Client: The target is a PadR-type transcription regulator domain: MEDKLLRKLFLGFIQIHILHHAKEHPIFGAWMLEELREHGYTISPGTLYPILHSMENDGLLNKEDRNVAGKIRKYYTATEKGQDVLVEARKKAYELFKEIKD

The starting antibody Fv is: VH: EVQLVQSGAEVKKPGESLKISCKGSGYKFSFYPIGWVRQMPGKGLEWMGYIFPNTGKTRYSEKFKVQVTISADKSISTAYLQWSSLKASDTAMYYCARAWIASGGNIVFDVWGQGTLVTVSS VL: DIVMTQTPLSLSVTPGQPASISCRSSQSLQNSKGDTFLHWYLQKPGQSPQLLIYEASNRDSGVPDRFSGSGSGTDFTLKISRVEAEDVGVYYCMQSRHFPYTFGQGTKVEIK

Predicted complex (target, then binder):
């Protein structure tokens, strides 16, 4: 029960992390996996890469491919819509924290 | 062809303002950070800061944070470096450079502008 | 700030002979995964800098294979197996591990 709810919340938090970093500079999958592990998230490429693709399809991220040493690397950056979502998410997260702390 | 073209040389007096430009072409300008690098006469390279044109996010070397402003207008694929009040010690060559992100989050400057010589003399 | 120290600061080389440039950092330029945050640039006379080597050992596109980079931790080396006239200029190492990013002092390479 708690595991299922926490997983849903963490997937949402992960998307906020993605928007934050993609606002700061271009990101790519392997880099984002490691960044999330450093924040204590356990996420596989099989979970993260579809999230990145979905966020691009939803207009939250733009993608550009770059040839790096003969292989295509997919870079993502936050769109204006993605940045607006991040602003609203920060407001809601702050309001939630204030509400649920004692 | 990926290019960064900078504005022409400037001769200024102390106390004057200045804004120099760096226009990118041949690539999706907003997708790549632009860094600014100073080279004082006869000296090496100093990293000043960068901007991510997509979002306007900037980071500065602490040495330059108060001295200059970095900005960009992605609608015309142009980054800017500006001073509100020049000093003689600002006399230098200024380069812009495009960055890409390598393994581990490495920032790598792969394309450089031709440089803008700024001379500040009384 | 990470201090980047290059040696020698000046190098005079007979054409066709090897050259070697050292770069030492005041802190490790590697993360725990072994990624290396050290890059080499060349500034030819009267020109802007150009990328030679990224991540210590990877040649940028179009860079001749006589250029090679190596090293780890705090010690890095750029080698030119046979110096040519077009290799004249100032070589800089640069670190991108820790903000602010910093360059070495430069090594001027001249033909003798």
């Amino acid at each position: 029960m708690e595991d299922k709810l926490l997983r849903k919340l963490f997937l949402g938090f992960i998307q906020i992390h993605i928007l934050h970093h993609a606002k700061e500079h271009p990101i790519f999958g392997a880099w984002m996996l490691e960044e999330l592990r450093e924040h204590g998230y356990t996420i596989s490429p099989g979970t993260l890469y579809p999230i990145l693709h979905s966020m691009e399809n939803d207009g939250l991220l733009n993608k550009e491919d770059r040839n790096v040493a003969g292989k295509i690397r997919k870079y993502y950056t936050a769109t204006e819509k993605g940045q607006d979502v991040l602003v609203e998410a920060r407001k809601k997260a702050y309001e939630l924290f204030k509400e649920i702390k004692d | 062809e990926v290019q960064l073209v900078q504005s022409g040389a400037e001769v200024k007096k102390p106390g004057e303002s200045l804004k120099i430009s760096c226009k990118g072409s041949g690539y999706k300008f907003s997708f790549y950070p632009i860094g600014w690098v100073r080279q004082m006469p006869g000296k090496g390279l100093e990293w000043m800061g960068y901007i991510f044109p997509n979002t306007g996010k900037t980071r500065y070397s602490e040495k330059f944070k108060v001295q200059v402003t970095i900005s960009a207008d992605k609608s015309i694929s142009t980054a800017y470096l500006q001073w509100s009040s020049l000093k003689a010690s600002d006399t230098a060559m200024y380069y812009c450079a495009r960055a890409w992100i390598a393994s581990g989050g490495n920032i790598v400057f792969d394309v450089w502008g031709q440089g803008t010589l700024v001379t500040v003399s009384s | 700030d990470i201090v980047m120290t290059q040696t020698p600061l000046s190098l005079s080389v007979t054409p066709g002979q090897p050259a070697s440039i050292s770069c030492r950092s005041s802190q490790s330029l590697q993360n725990s995964k072994g990624d290396t945050f050290l890059h080499w640039y060349l500034q030819k006379p009267g020109q802007s800098p150009q990328l030679l080597i990224y991540e210590a050992s990877n040649r940028d596109s179009g860079v001749p294979d006589r250029f090679s980079g190596s090293g780890s931790g705090t010690d890095f080396t750029l080698k030119i197996s046979r110096v040519e006239a077009e290799d004249v200029g100032v070589y800089y190492c640069m670190q991108s591990r820790h903000f602010p990013y910093t360059f070495g002092q430069g090594t001027k390479v001249e033909i003798k």

Where do they meet?

Consultant: Numbering each chain sequentially, VH CDR-H2 covers target Lys23 to Pro26, while CDR-H1 and CDR-H3 lie against the target strands carrying Glu64, Arg66 and Tyr75. VL Lys33 pairs with Glu34 on an acidic target helix. All structures and verdicts here come from prediction, not from measured affinities.

Client: Would VH Phe31Asn be preferred over the starting design?

Consultant: No, the start is predicted to bind far better. This CDR-H1 ring rests across target Asn62 to Glu64 and Tyr75 to Thr77. A polar amide may sit badly there, but the variant cannot be placed reliably.

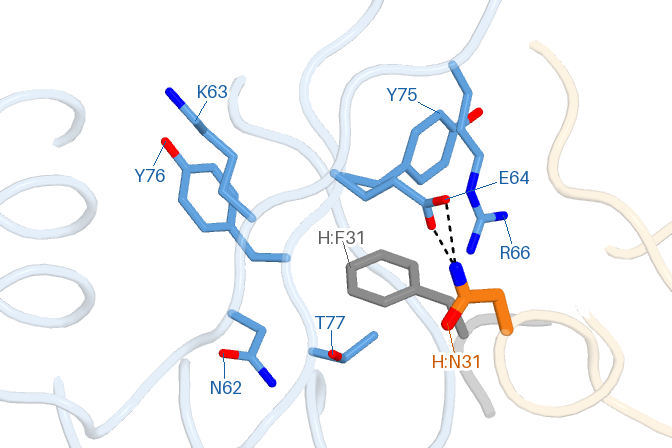
VH Phe31Asn, with the old side chain gray, the new one orange, and target residues including Glu64 and Tyr75 blue. Here and below, any dashes link polar atoms that lie close in one sampled model; the text goes by what most predictions agree on, which may be fewer bonds.

Client: Would VH Phe31Asn/Trp100Ser bind less well than the start?

Consultant: Yes, far less well, by prediction. It also removes the CDR-H3 indole lying against target Arg66 and Val68. Its pose is uncertain, and since Phe31Asn alone is so damaging, the serine's cost is unknown.

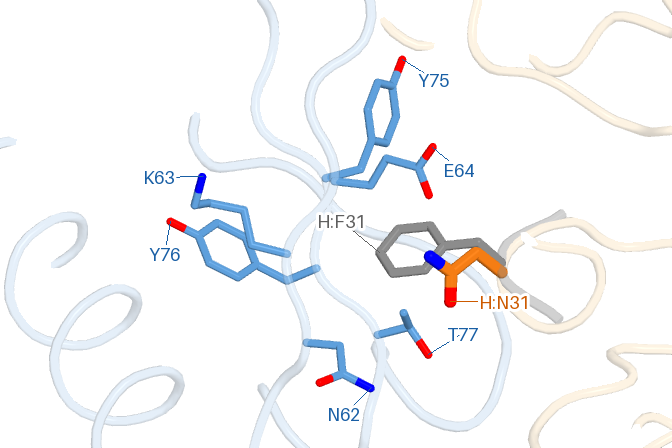
VH Phe31Asn in the double variant, laid onto the earlier pose beside target Glu64 and Tyr75.

Client: Rate VH Tyr32Phe as positive, negative or null for affinity.

Consultant: Strongly negative, the prediction says. This CDR-H1 tyrosine only grazes target Arg66, and the variant has no dependable pose, so the contacts don't explain why the hydroxyl matters.

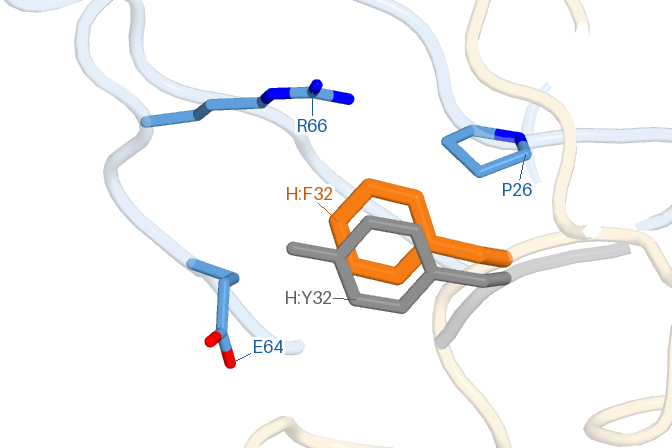
VH Tyr32Phe near target Pro26, Glu64 and Arg66.

Client: VH Gly104Lys: keep or toss?

Consultant: Keep; predicted binding improves, making this the best design so far. The CDR-H3 glycine hardly reaches target Trp31. Lysine lies along Trp31, Glu34 and Glu35 and forms salt bridges with Glu35 and Glu38, so its length and charge plausibly suit this acidic helix. VH Ala102 also gains a backbone hydrogen bond to target Arg73, and VH Tyr32 replaces VH Lys28 against target Glu64.

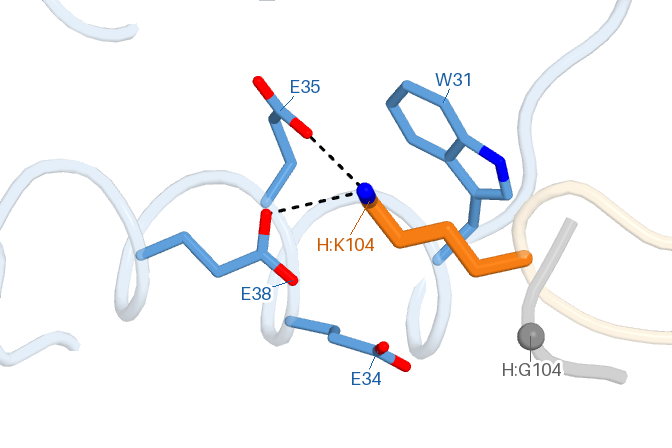
VH Gly104Lys with target Trp31, Glu34, Glu35 and Glu38.

Client: Would VH Lys104Phe be preferred over that design?

Consultant: No, the lysine version is expected to bind better. Phenylalanine still leans on target Trp31, Glu34 and Glu35 but cannot form the salt bridges, which suggests that charge adds something packing alone cannot.

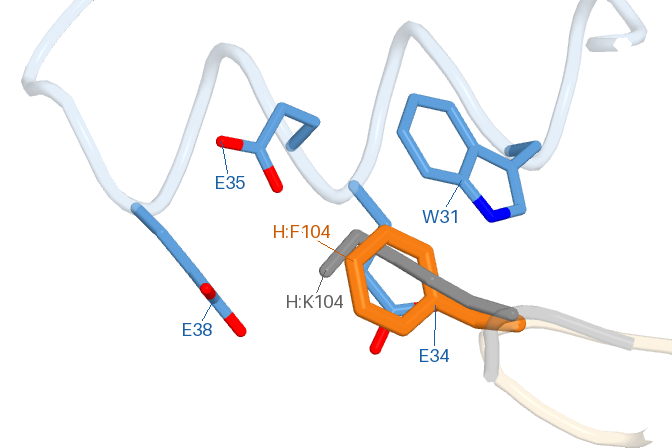
VH Lys104Phe beside target Trp31, Glu35 and Glu38.

Client: Would VH Phe31Tyr/Phe52Asp bind less well than the best design so far?

Consultant: Yes, less well in the model. In CDR-H2, Phe52 covers target Lys23 to Pro26 and Thr77, whereas aspartate merely brushes the like-charged Glu24. VH Tyr31 leaves most of the phenylalanine's patch, touching target Pro26 and Thr77 and taking over VH Asn54's hydrogen bond to the target Ala78 backbone. VH Pro33 also loses target Pro26. Either substitution could be responsible.

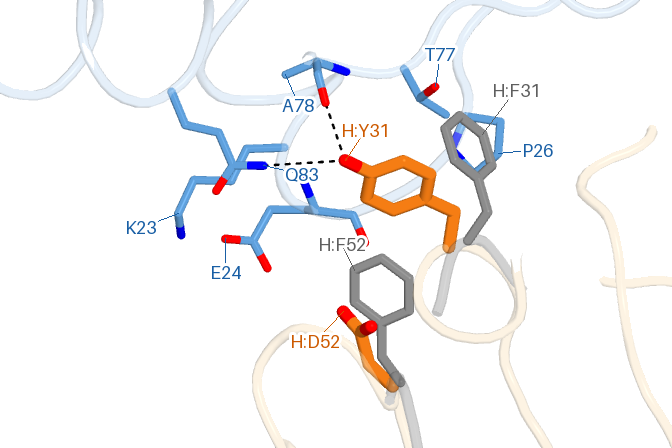
VH Phe31Tyr/Phe52Asp near target Glu24, Pro26 and Ala78, with the old binder laid onto the new pose.

Client: Is VH Lys57Arg positive, negative or null?

Consultant: Null, most likely, for predicted affinity. Either CDR-H2 side chain rests against target Glu24 and forms a salt bridge, so both cations seem to serve. Lysine stays.

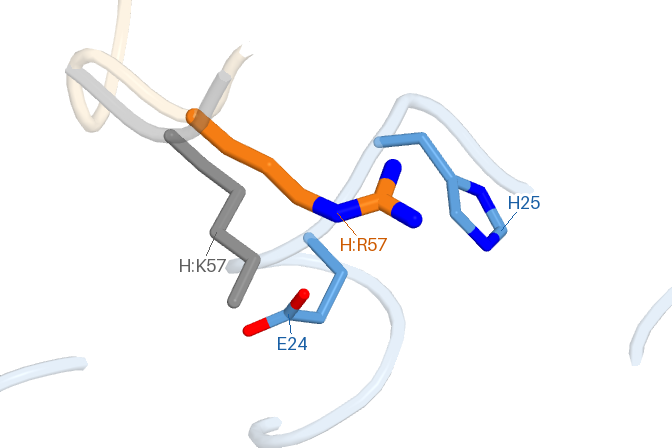
VH Lys57Arg with target Glu24 and His25.

Client: VH Lys28Thr/Ser30Thr: keep or toss?

Consultant: Keep; computed binding improves, and both carry forward. In CDR-H1, Lys28 only skims target Lys63 and Glu64, while Thr28 hydrogen-bonds to Glu64. VH Thr30 just reaches target Thr77, where serine had no stable contact. The new bond is a plausible cause, though the substitutions aren't separated.

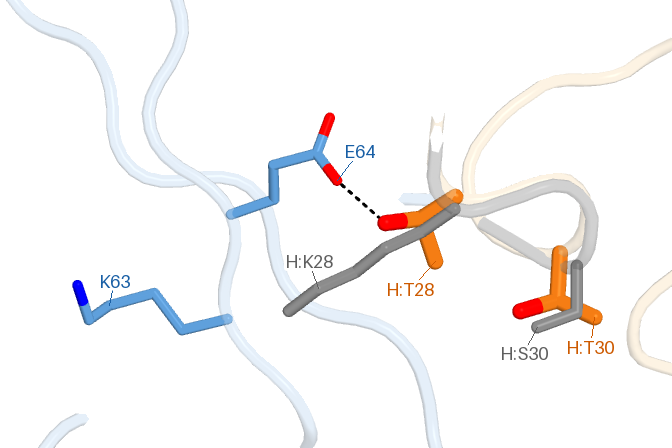
VH Lys28Thr/Ser30Thr near target Lys63 and Glu64.

Client: Would VH Phe31Ala be preferred over this new best?

Consultant: No; neither is predicted to bind better, so phenylalanine stays. Alanine retains only target Glu64 from the ring's broad patch, and VH Tyr32 loses a hydrogen bond to that glutamate. The contacts don't explain this tolerance. The ring seems dispensable here, so asparagine's penalty may reflect its polarity or the earlier background.

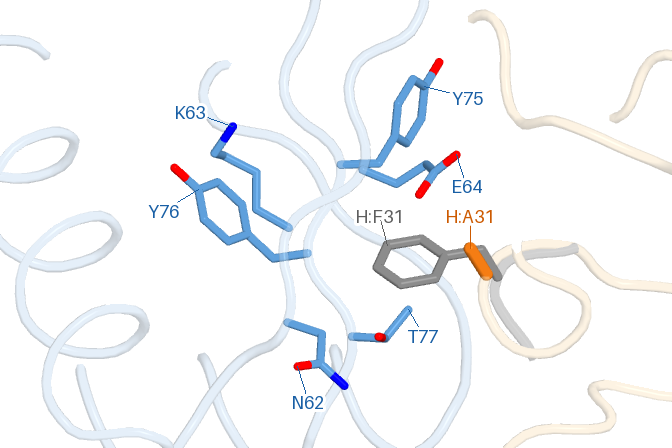
VH Phe31Ala facing target Asn62 to Glu64 and Tyr75 to Thr77.

Client: Would VH Phe52Met/VL Tyr54Gly bind less well?

Consultant: Yes, modelled binding is far weaker. Methionine gives up the ring's packing around target Pro26 and only grazes Glu24. Glycine removes the VL framework tyrosine's hydrogen bond to the target Ala69 backbone. VH Ile101 also loses its backbone bond to target Arg73, and VH Phe31 its contact with target Tyr76. The blame can't be divided.

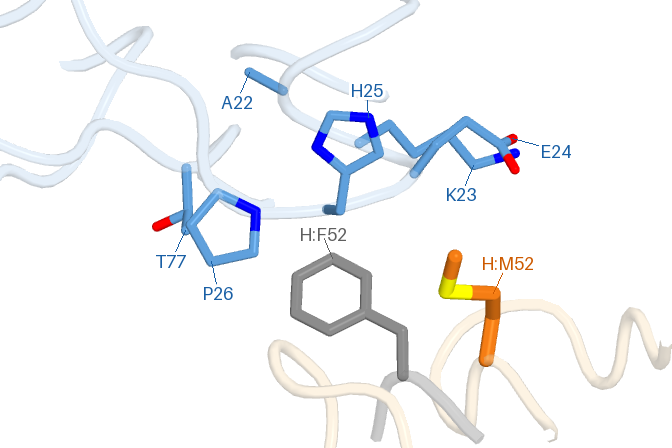
VH Phe52Met with target Ala22 to Pro26 and Thr77.

Client: How would you rate VH Arg98Tyr/Trp100Glu for affinity?

Consultant: Strongly negative, as predicted. In CDR-H3, Arg98 sits near the like-charged target Arg66, while Trp100 lies against Arg66 and Val68. Easing repulsion and adding an acid sounds attractive, but losing the indole may outweigh both. Without a trustworthy pose, that remains a guess.

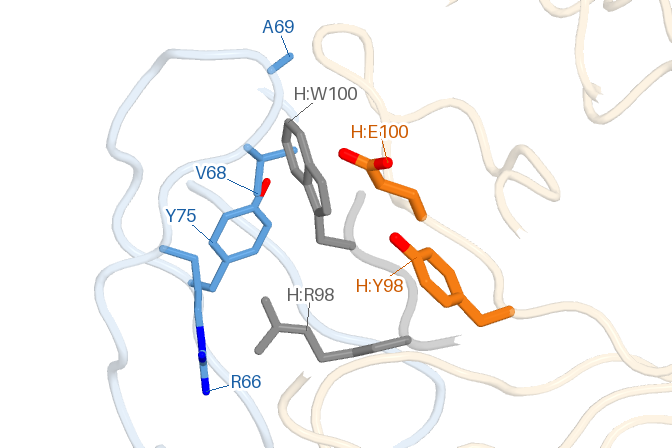
VH Arg98Tyr/Trp100Glu near target Arg66, Val68 and Tyr75.

Client: VH Thr28Tyr: keep or toss?

Consultant: Toss; predicted binding worsens sharply. Threonine's hydrogen bond to target Glu64 gives way to a glancing contact. Tyrosine has a hydroxyl too, but probably holds it too far from the backbone to make the same bond.

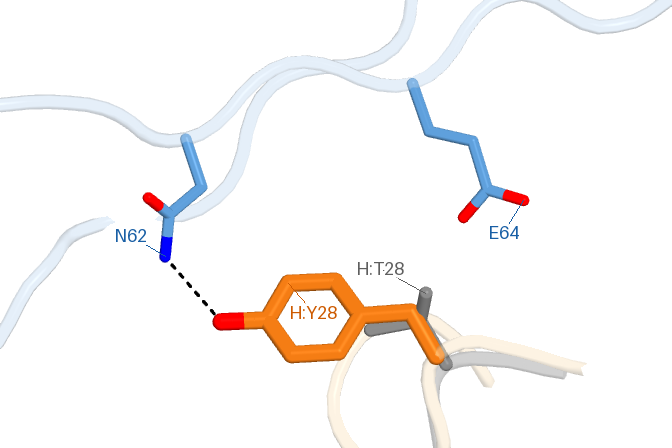
VH Thr28Tyr beside target Asn62 and Glu64.

Client: Would VH Pro33Phe/Thr55Tyr be preferred over the best design so far?

Consultant: Yes, it is predicted to bind far better, and both carry forward. In CDR-H1, proline touches only target Pro26, while phenylalanine also reaches His25. In CDR-H2, tyrosine stays against target Lys23 but gives up threonine's hydrogen bond to its backbone. VH Tyr32 gains a hydrogen bond to target Arg66. Broader aromatic coverage may explain the gain, but neither ring can take sole credit.

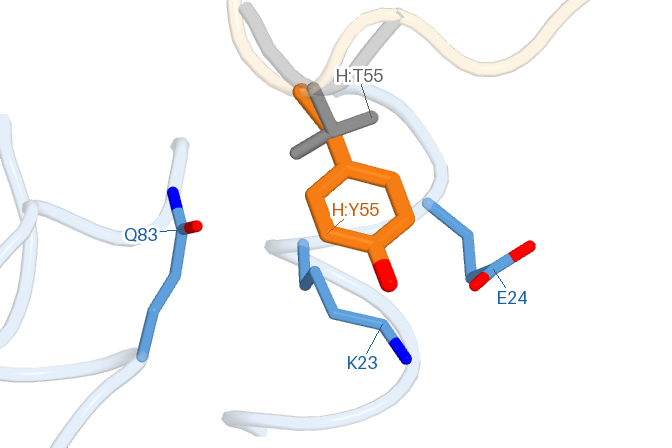
VH Thr55Tyr with target Lys23, Glu24 and Gln83.

Client: Would VH Thr28Ile/Arg98Leu bind less well than that design?

Consultant: Yes, much less well by prediction. Isoleucine contacts target Glu64 without the hydrogen bond, and VH Tyr32 now packs there too. Leucine removes the like charge near target Arg66 but makes no lasting contact. The missing hydroxyl may matter, or arginine may support the CDR-H3 loop's shape.

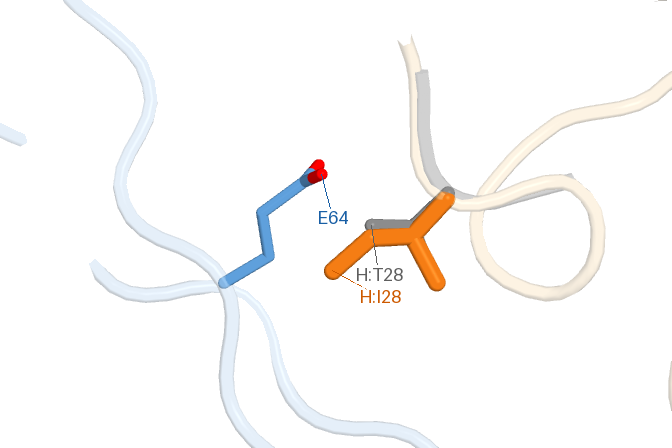
VH Thr28Ile beside target Glu64.

Client: Rate VH Thr30Gln/Lys104Arg: positive, negative or null?

Consultant: Negative, most likely, for computed affinity. Glutamine brushes target Thr77 as threonine does, and arginine keeps lysine's packing and its salt bridges to target Glu35 and Glu38. The contacts don't account for the decline.

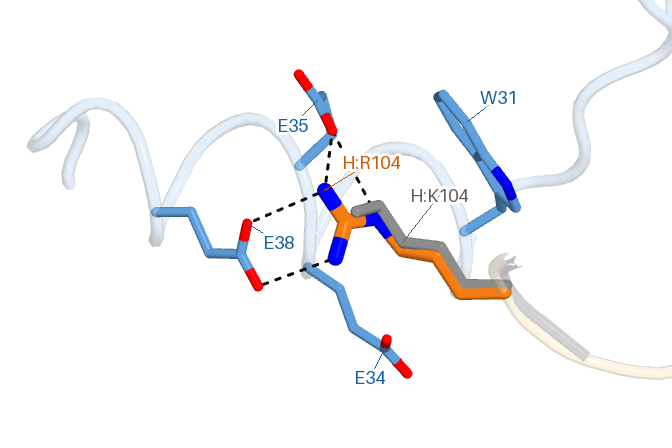
VH Lys104Arg with target Trp31, Glu34, Glu35 and Glu38.

Client: VH Tyr55Ser/VL Tyr101Phe: keep or toss?

Consultant: Toss; binding is expected to worsen. Serine still touches target Lys23 and restores the hydrogen bond to its backbone, while neither CDR-L3 residue steadily engages the target. The VH ring may be worth more than that bond, though the VL substitution could act indirectly.

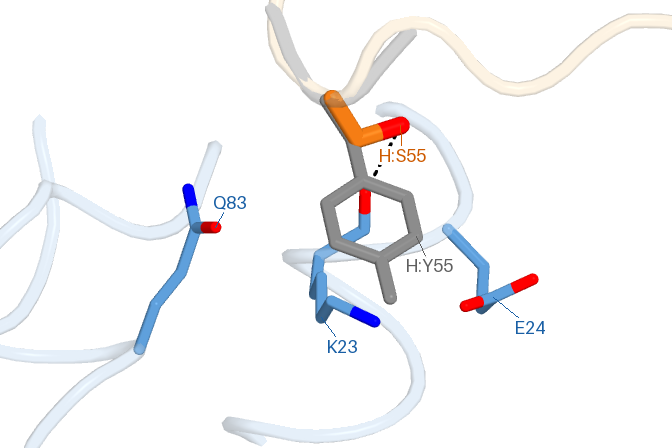
VH Tyr55Ser near target Lys23, Glu24 and Gln83.

Client: Which design ranks best overall?

Consultant: The one with VH Lys28Thr/Ser30Thr/Pro33Phe/Thr55Tyr/Gly104Lys. Its interface is confidently modelled, and it is predicted to bind far better than the start. Its sequence is: VH: EVQLVQSGAEVKKPGESLKISCKGSGYTFTFYFIGWVRQMPGKGLEWMGYIFPNYGKTRYSEKFKVQVTISADKSISTAYLQWSSLKASDTAMYYCARAWIASKGNIVFDVWGQGTLVTVSS VL: DIVMTQTPLSLSVTPGQPASISCRSSQSLQNSKGDTFLHWYLQKPGQSPQLLIYEASNRDSGVPDRFSGSGSGTDFTLKISRVEAEDVGVYYCMQSRHFPYTFGQGTKVEIK

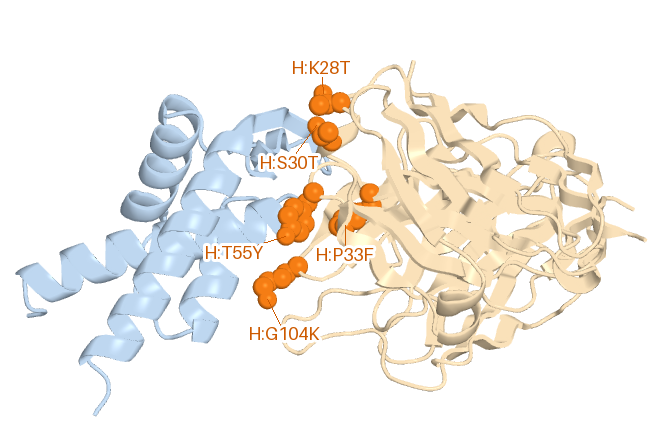
The whole final complex, with the target pale blue, the binder pale orange and the side chains that differ from the start as orange spheres.

Client: So what does this target want from a binder?

Consultant: The predictions favor lysine at VH 104, reaching target Glu35 and Glu38, and a short hydrogen-bonding side chain, threonine, at VH 28 facing target Glu64. Around target Lys23 to Pro26 they favor aromatics at VH 33, 52 and 55, though that evidence comes from paired substitutions. Lysine or arginine serves at VH 57, opposite target Glu24.

They also favor retaining VH Tyr32, which ends up hydrogen-bonded to target Glu64 and Arg66, and, less certainly, VH Arg98, VH Trp100 and VL Tyr54. VH 31 accepts phenylalanine or alanine, so many contacts need not make a residue essential. The substitutions they most clearly warn against are asparagine at VH 31, tyrosine at VH 28, and phenylalanine at VH 32 or 104.